# Mutating a nanobody against a YokE-like PH domain-containing protein

Target, a YokE-like PH domain-containing protein: MNPILTAAKQLLHKEEKILSTLKCSLTGYTITHKVPYPGMLLATNQRLLFFSQYKNTFIAEFDYEKILSIETKRRIFDKKIIFYYEDEYITLGYITSSNVEAFIDLLQRNSKTSTGL

Starting nanobody, numbered sequentially along the chain: QVQLQESGGGLVQAGGSLRLSCAASGTILSIYFAGWYRQAPGKERELVAGILRSGSTLYADSVKGRFTISRDNAKNTVYLQMNSLKPEDTAVYYCAVGRRSWLSDLGVADYWGQGTQVTVSS

Predicted structure:
């Protein structure tokens, strides 16, 4: 089992299930000084999680209902997902997973349903 | 501003137990990451245990199964229960809290307590 998935499962709530994963890097302005942190993004039935790949202690938790916008940028070898969360843009780049379009669809569905509740 | 006050440190024999407390003012612990870090002489500060705003917990491999982090939201306090203490657990223990509700930067926290000494004699 992937070491990141093993660590992530220990952080999940009792009823929380992983619905999809995305291998990528996370960049934020105030926390990473614009340096990409490689890791894994996990969409669960409750929230969006990001775990850094190494013994870096960087874990992000995003409530679906607070994701305000989702943009995608597509280049031949570089796809990016950008979303606005609270007061900051979060960039997910260096996406190496082949399921990126399915992941985006899931993220959009979960974010839109939380605003209707 | 945010103030963190650690208590519960002291001298204990190997195999003993201690419970550390970190009371916070100027912030609400339940909406941020909180963690316990330790630093032994000549070593880098390391994360011992963390509790995320969601309530999920993380532990260093060296303390897993012996230490338990918990949080009492009503008292705005985070605890570290330390059992089966070893001489290598000797360090100054620090409480630390993040400043973003969505981020747990377990390597660098925004606010720190002054520390409490834990000494484990063999």
């Amino acid at each position: 089992m992937n070491p990141i998935l093993t660590a992530a499962k220990q952080l999940l709530h009792k009823e929380e299930k992983i619905l999809s994963t995305l291998k990528c890097s996370l960049t934020g302005y105030t926390i990473t000084h614009k340096v990409p942190y490689p890791g894994m993004l996990l969409a669960t039935n409750q929230r969006l999680l990001f775990f850094s790949q190494y013994k870096n202690t960087f874990i992000a938790e995003f409530d679906y209902e607070k994701i305000l916008s989702i943009e995608t940028k597509r280049r031949i070898f570089d796809k990016k997902i950008i979303f606005y969360y609270e007061d900051e843009y979060i960039t997910l780049g260096y996406i190496t997973s082949s399921n990126v379009e399915a992941f985006i669809d899931l993220l959009q569905r979960n974010s839109k349903t939380s605003t209707g509740l | 501003q945010v103030q963190l006050q650690e208590s519960g440190g002291g001298l204990v024999q190997a195999g003993g137990s201690l419970r550390l407390s970190c009371a916070a003012s100027g912030t609400i612990l339940s909406i941020y990451f909180a963690g316990w870090y330790r630093q032994a002489p000549g070593k880098e500060r390391e994360l011992v245990a963390g509790i995320l705003r969601s309530g999920s917990t993380l532990y260093a491999d060296s303390v897993k199964g012996r230490f338990t982090i918990s949080r009492d939201n009503a008292k705005n306090t985070v605890y570290l229960q330390m059992n089966s203490l070893k001489p290598e657990d000797t360090a100054v223990y620090y409480c630390a809290v993040g400043r973003r509700s969505w981020l747990s930067d377990l390597g660098v926290a925004d606010y720190w307590g002054q520390g409490t000494q834990v000494t484990v004699s063999s």

All structures and binding effects here were computed rather than measured, and they may be mistaken.

## 1. Candidate S54W

Ser54, in the binder's CDR2, made a backbone hydrogen bond to target His13 and further hydrogen bonds to Arg47 and Glu61. Predicted binding strength for the S54W variant was lower than for the running best, the starting nanobody. No reliable binding mode emerged. Tryptophan was probably too bulky for this polar site, and it lacked serine's hydroxyl.

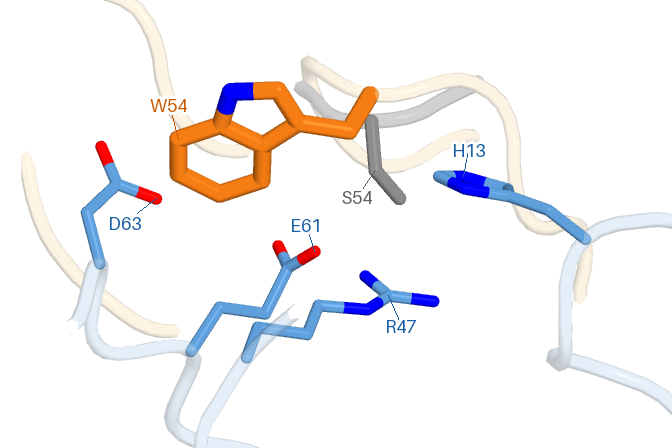
S54W laid onto the earlier pose, with the old side chain gray, the new one orange, and target His13, Arg47, Glu61 and Asp63 blue. In every panel, a dashed line is a polar contact in that particular model; a bond that most other predictions lack is treated as absent in the text.

## 2. Candidate S54G, D105N, L106G

Besides Ser54, this candidate changed two binder CDR3 residues: Asp105, which grazed target Thr57, and Leu106, which packed against Thr57 and shared a backbone hydrogen bond with it. As a result of the three mutations, affinity was predicted to fall. The complex could not be modelled with confidence. The glycines removed a hydroxyl and a hydrophobic side chain and may have loosened both loops.

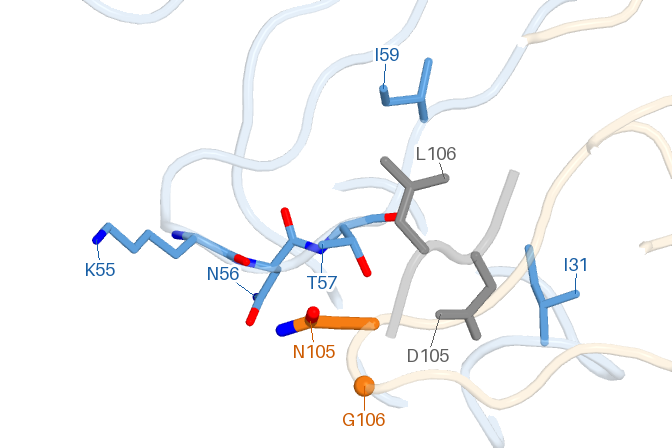
D105N and L106G laid onto the earlier pose, near target Asn56, Thr57 and Ile59.

## 3. Candidate S104A

Binder Ser104, in CDR3, lay against target Ile59, their backbones joined by a hydrogen bond. With S104A, computed binding rose sharply over the running best. Alanine kept both interactions, while binder Arg53 gained packing on target Glu61 and hydrogen bonds to its backbone and to Tyr85. A methyl group probably suited the nonpolar isoleucine better than a hydroxyl did. This candidate became the running best.

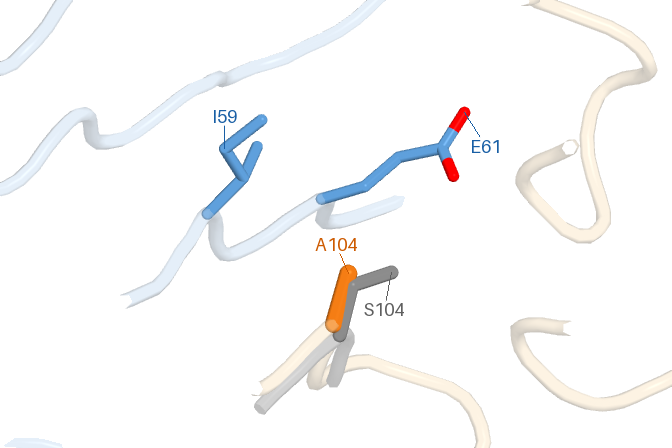
S104A beside target Ile59 and Glu61.

## 4. Candidate Y32F

Tyr32, in the binder's CDR1, had no lasting contact with the target. In the predictions, Y32F roughly matched the running best. Phenylalanine also stayed clear of the target, suggesting that the hydroxyl mattered little. Binder Arg53 lost its bond to target Tyr85, and binder Leu106 its packing on Ile59, at no evident cost. The mutation was not kept.

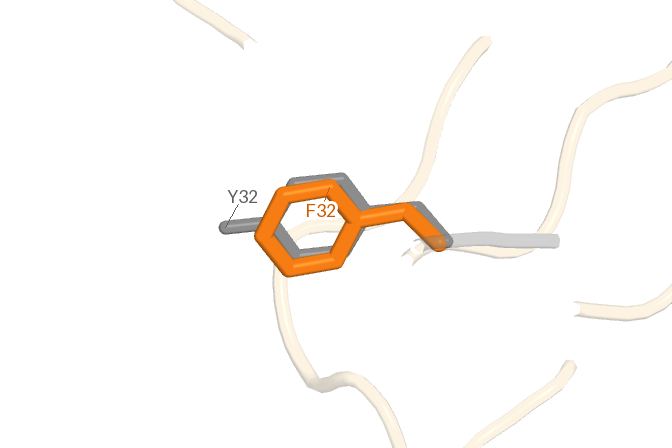
Y32F, with no target residue near enough to draw.

## 5. Candidate A104I, D105G

Binder Ala104 packed on target Ile59 and bonded to its backbone, while binder Asp105 brushed Thr57 and Phe58. The binder bearing A104I and D105G was predicted to fall far short of the running best. Its placement was uncertain. A branched isoleucine may have crowded the paired backbones, or glycine may have made the loop too flexible.

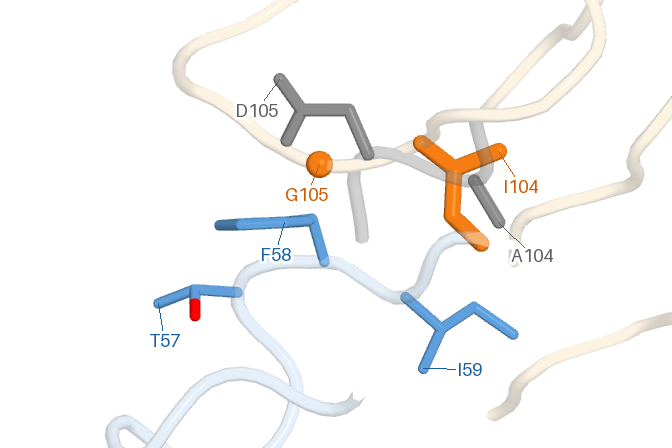
A104I and D105G beside target Thr57, Phe58 and Ile59.

## 6. Candidate L58I, W102Y, L103Y

Binder Leu58, in CDR2, rested on target Leu11, and binder Leu103 on Phe58. Binder Trp102 packed against target Ile31, Ala60, Phe62, Tyr85, Glu88 and Ile90, and hydrogen-bonded to Glu88 and the Glu61 backbone. Introducing L58I, W102Y and L103Y led to much looser predicted binding. No dependable pose was found. Reshaping three packing residues at once may have spoiled the fit, but none could be blamed individually.

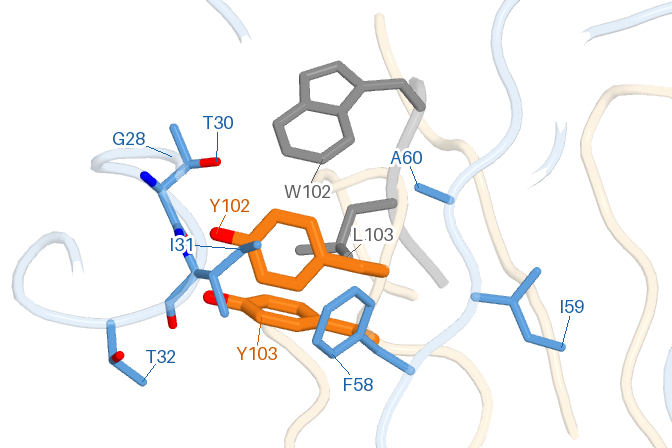
W102Y and L103Y laid onto the earlier pose, near target Ile31, Phe58 and Ala60.

## 7. Candidate A104S, V108L

This candidate returned binder Ala104, the partner of target Ile59, to serine and changed binder Val108, which made no steady contact. Computed binding strength for the pair was far lower than for the running best. The binder shifted, with Leu108 skimming target Tyr37 and Trp102 reaching Gly28. Ser104 still touched Ile59 but lacked the backbone bond, and the contacts Arg53 had gained in candidate 3 vanished. This fitted a preference for alanine, although V108L may have contributed.

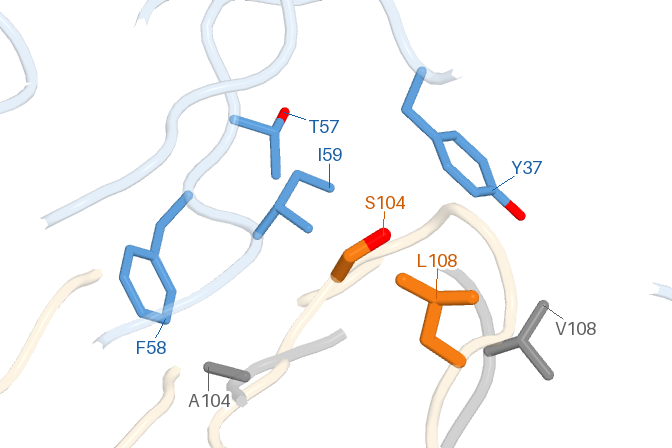
A104S and V108L near target Tyr37, Phe58 and Ile59, with the old binder laid onto the new pose.

## 8. Candidate D105N

Binder Asp105 touched target Thr57 and Phe58 only lightly. As a result of D105N, predicted affinity was neither gained nor lost. Asparagine made the same faint contacts, and binder Lys64 picked up a hydrogen bond to target Gln10. The charge seemed unimportant in this pose, and the running best stood.

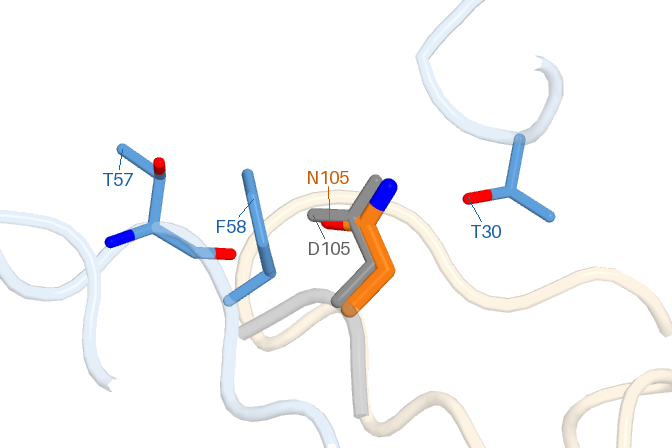
D105N near target Thr30, Thr57 and Phe58.

## 9. Candidate L58I

Binder Leu58 packed against Leu11 in a target helix. With L58I, modelled binding stayed about level with the running best. Isoleucine, equally large and nonpolar, kept that contact, which probably explained the tolerance. Elsewhere, binder Ser56, Trp102 and Leu106 lost contacts with target His13, Glu88 and Ile59, respectively. Leucine was retained.

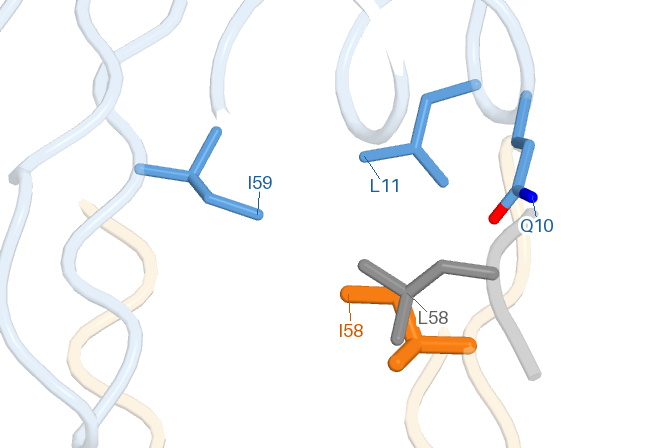
L58I near target Gln10, Leu11 and Ile59.

## 10. Candidate R53Y, A104Y

Binder Arg53, in CDR2, formed a salt bridge with target Asp63 and hydrogen bonds to Tyr85 and the Glu61 backbone; binder Ala104 paired with Ile59. The combination of R53Y and A104Y underperformed the running best in the predictions. Tyr53 offered only a hydrogen bond to Asp63, and Tyr104 merely grazed Phe58 and Ile59, without the backbone bond. Binder Trp102 also lost its hydrogen bond to target Glu88. A new salt bridge from binder Arg100 to target Asp87 apparently did not compensate.

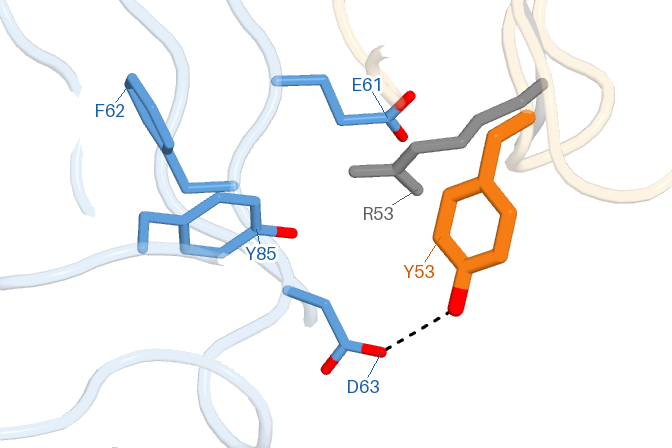
R53Y near target Glu61, Asp63 and Tyr85.

## 11. Candidate S56P

Binder Ser56, in CDR2, packed on target Leu11 and hydrogen-bonded to its backbone and to His13 and Arg47. The binder bearing S56P was predicted to perform far worse than the running best. It had no well-defined position on the target. Proline, lacking both a hydroxyl and a backbone NH, probably broke this network and may have distorted the loop.

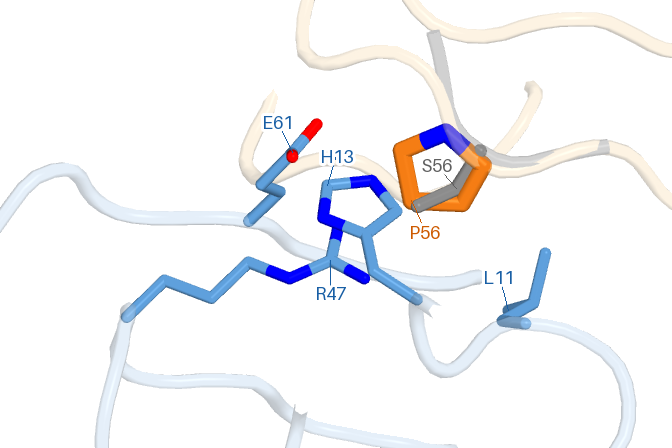
S56P laid onto the earlier pose, near target Leu11, His13 and Arg47.

## 12. Candidate S54Q, S56K, L106R

Binder Ser54 and Ser56 bonded into the target site formed by Leu11, His13, Arg47 and Glu61. Binder Leu106 packed on target Asn56, Thr57 and Ile59 and paired with the Thr57 backbone. Introducing S54Q, S56K and L106R gave much weaker computed binding. The modelling settled on no trustworthy arrangement. Longer side chains probably fitted the serine positions poorly, lysine may have been repelled by Arg47, and the new arginine put a charge on a hydrophobic contact.

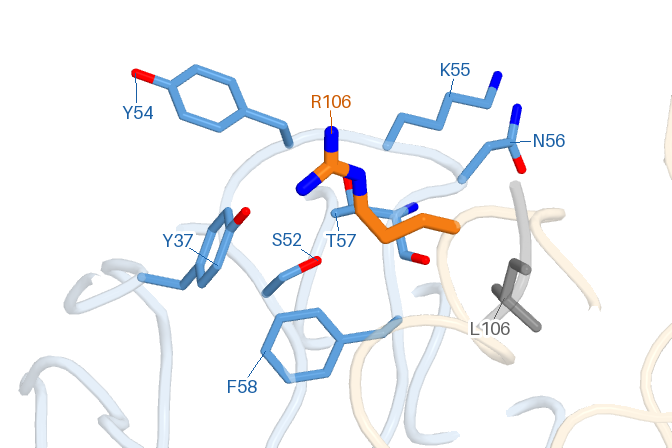
L106R laid onto the earlier pose, near target Tyr37, Asn56 and Thr57.

## 13. Candidate L29S, Y32F, L103Y

Binder Leu29 and Tyr32, both in CDR1, made no persistent target contacts, while binder Leu103 packed on target Phe58. Predicted binding strength for the L29S, Y32F, L103Y variant was far higher than for the running best. Tyr103 spread across target Ile31, Phe58 and Ala60, Phe32 now packed on Ile59 and Glu61, and Ser29 stayed off the target. Binder Trp102 reached target Glu86, while binder Leu52 and Arg53 let go of Glu61.

Broader aromatic packing was a plausible cause. However, Y32F alone had made no difference and L103Y had been part of candidate 6, so the benefit seemed to depend on context. All three mutations were carried forward.

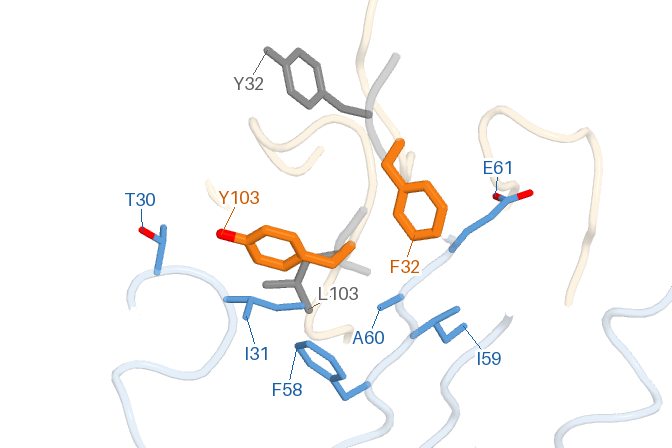
L103Y and Y32F near target Ile31, Phe58, Ile59, Ala60 and Glu61.

## 14. Candidate W102Y, A109P

Binder Trp102 packed on target Ile31, Phe62, Tyr85, Glu86 and Ile90 and paired with the Glu61 backbone. Binder Ala109, further along CDR3, had no stable contact. As a result of W102Y and A109P, the binder gained predicted affinity. Tyr102 kept all those interactions except the one with Ile90, and binder Ser101 gained a hydrogen bond to target Glu86. Pro109 stayed off the target but may have stiffened the loop. Since W102Y had also appeared in candidate 6, tyrosine was not necessarily better by itself. This candidate became the running best.

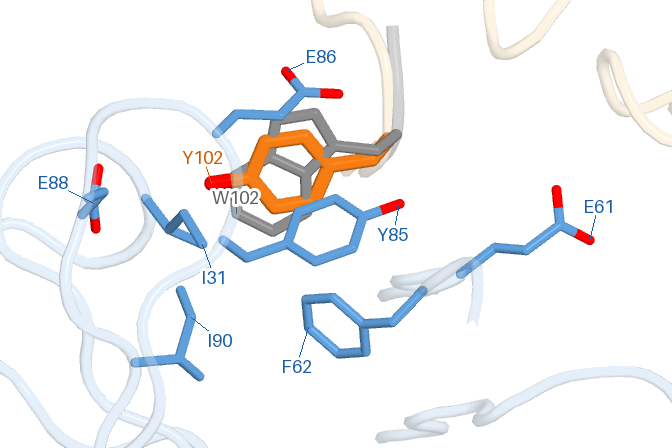
W102Y near target Ile31, Phe62, Tyr85 and Glu86.

## 15. Candidate L58I, D105N

Binder Leu58 now packed on target Gln10 and Leu11, and binder Asp105 both packed on and hydrogen-bonded to target Asn56. With L58I and D105N together, computed binding dropped far below the running best. No convincing complex was obtained. Each mutation had been neutral alone in an earlier background, so either their combination or the closer engagement of these positions may have removed that tolerance.

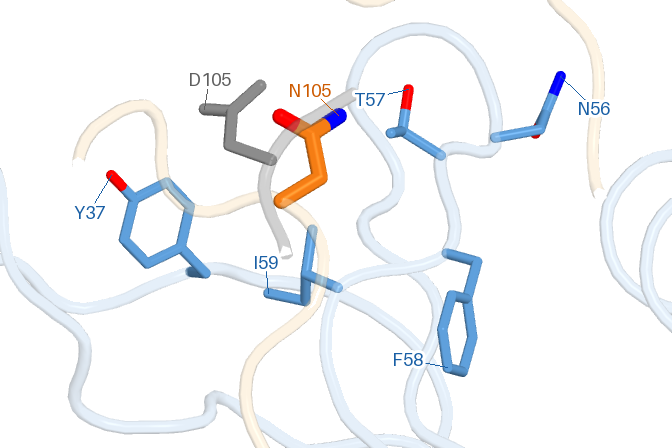
D105N near target Asn56, Thr57 and Phe58.

## 16. Candidate F32R, L58M

Binder Phe32 lay on target Ile59 and Glu61, and binder Leu58 on Gln10 and Leu11. In the predictions, F32R with L58M trailed the running best by a wide margin. The binder adopted a different pose, in which Arg32 formed salt bridges with target Glu86 and Asp87 and Met58 only brushed target Phe58. The new charge pairs apparently could not replace the original packing.

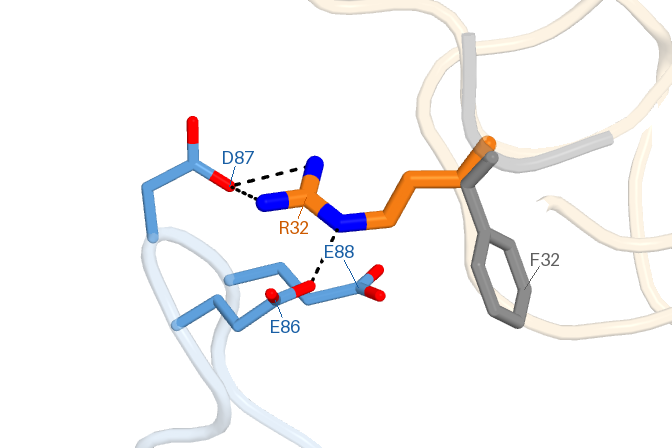
F32R near target Glu86, Asp87 and Glu88, with the old binder laid onto the new pose.

## 17. Candidate Y102D, G107E

Binder Tyr102 sat among target Ile31, Phe62, Tyr85 and Glu86, while binder Gly107 skimmed Asn56 and Thr57. The binder bearing Y102D and G107E was predicted to underperform the running best severely. Asp102 kept the backbone bond to target Glu61 but lost the ring's packing and brought a negative charge close to Glu86, which no longer bonded to binder Ser101. These changes probably outweighed Glu107's new contacts with target Asn56 and the Thr57 backbone.

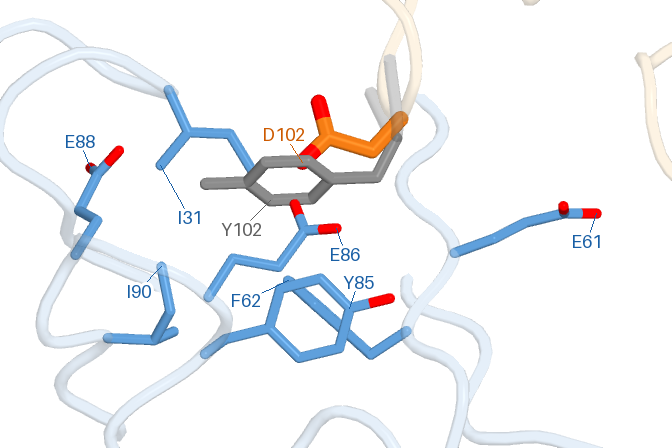
Y102D near target Ile31, Phe62, Tyr85 and Glu86.

## 18. Candidate S54Y, Y59E, Y102F

Binder Ser54 bonded to target His13, Arg47 and Glu61, binder Tyr59 made a backbone hydrogen bond to Gln10, and binder Tyr102 occupied the site beside Phe62 and Tyr85. Introducing S54Y, Y59E and Y102F loosened predicted binding greatly. The binder could not be placed reliably. A bulky ring at position 54 was a likely cause, given S54W, although the other two mutations were not tested separately.

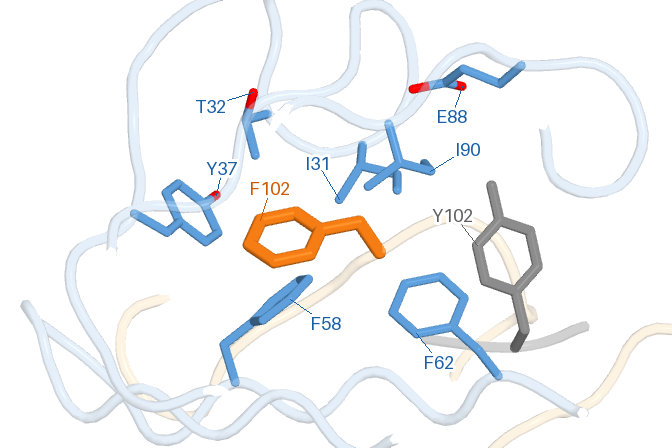
Y102F laid onto the earlier pose, near target Ile31, Phe62, Glu88 and Ile90.

## 19. Candidate A104L

Binder Ala104 held its backbone hydrogen bond with target Ile59. Modelled binding strength for the A104L variant was far lower than for the running best. Leu104 kept no consistent target contact. Together with the isoleucine and tyrosine variants, this suggested that a large side chain prevented the two backbones from pairing. The mutation was not kept.

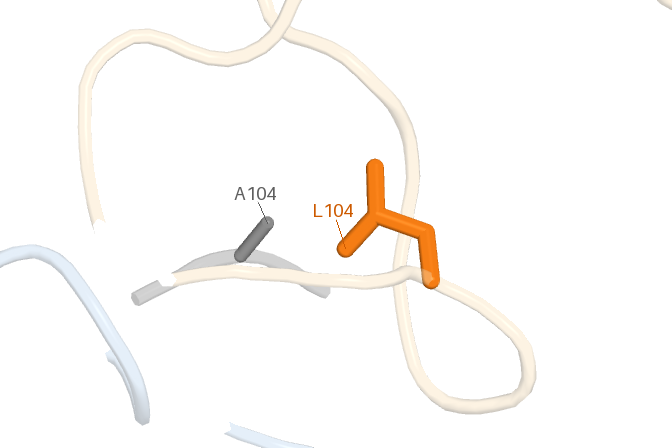
A104L, with the old binder laid onto the new pose and no target residue near enough to draw.

## What the predictions favored

The overall best was candidate 14, which carried L29S, Y32F, W102Y, L103Y, S104A and A109P. It had a confidently modelled interface and was predicted to bind far better than the starting nanobody.

Final sequence: QVQLQESGGGLVQAGGSLRLSCAASGTISSIFFAGWYRQAPGKERELVAGILRSGSTLYADSVKGRFTISRDNAKNTVYLQMNSLKPEDTAVYYCAVGRRSYYADLGVPDYWGQGTQVTVSS

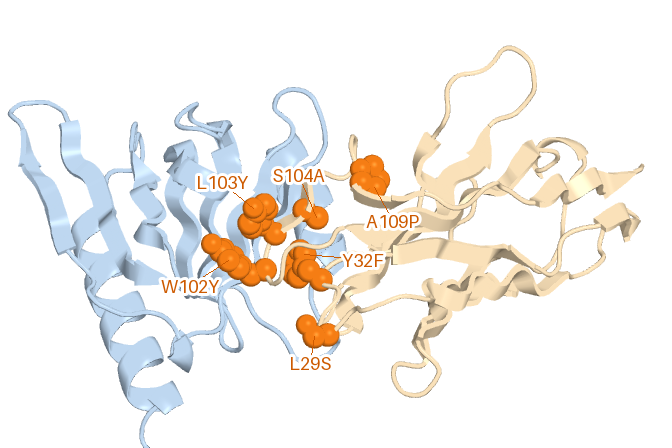
The final complex, with the target pale blue, the binder pale orange and the side chains that differ from the start as orange spheres.

The predictions favored a CDR3 running along the edge of a target strand, with the backbones of binder residues 102, 104 and 106 bonded to target Glu61, Ile59 and Thr57. Position 104 did best with a small, nonpolar alanine. The favored design had aromatic rings at 102, against target Ile31, Phe62 and Tyr85; at 103, against Ile31, Phe58 and Ala60; and at 32, against Ile59 and Glu61. Leucines at binder 58 and 106 added hydrophobic packing on target Leu11 and Ile59, respectively.

Polar contacts came from small side chains. Binder Ser54 and Ser56 served the target site around His13 and Arg47, Ser101 bonded to target Glu86, and Asp105 to target Asn56.

The predictions argued against bulk at binder 54 or 104 and proline at 56. Less directly, since these came in combinations, they disfavored a negative charge at 102, glycines at 105 or 106, and trading packing at 32 or 106 for a positive charge. Even conservative mutations were best judged in the background where they would be used.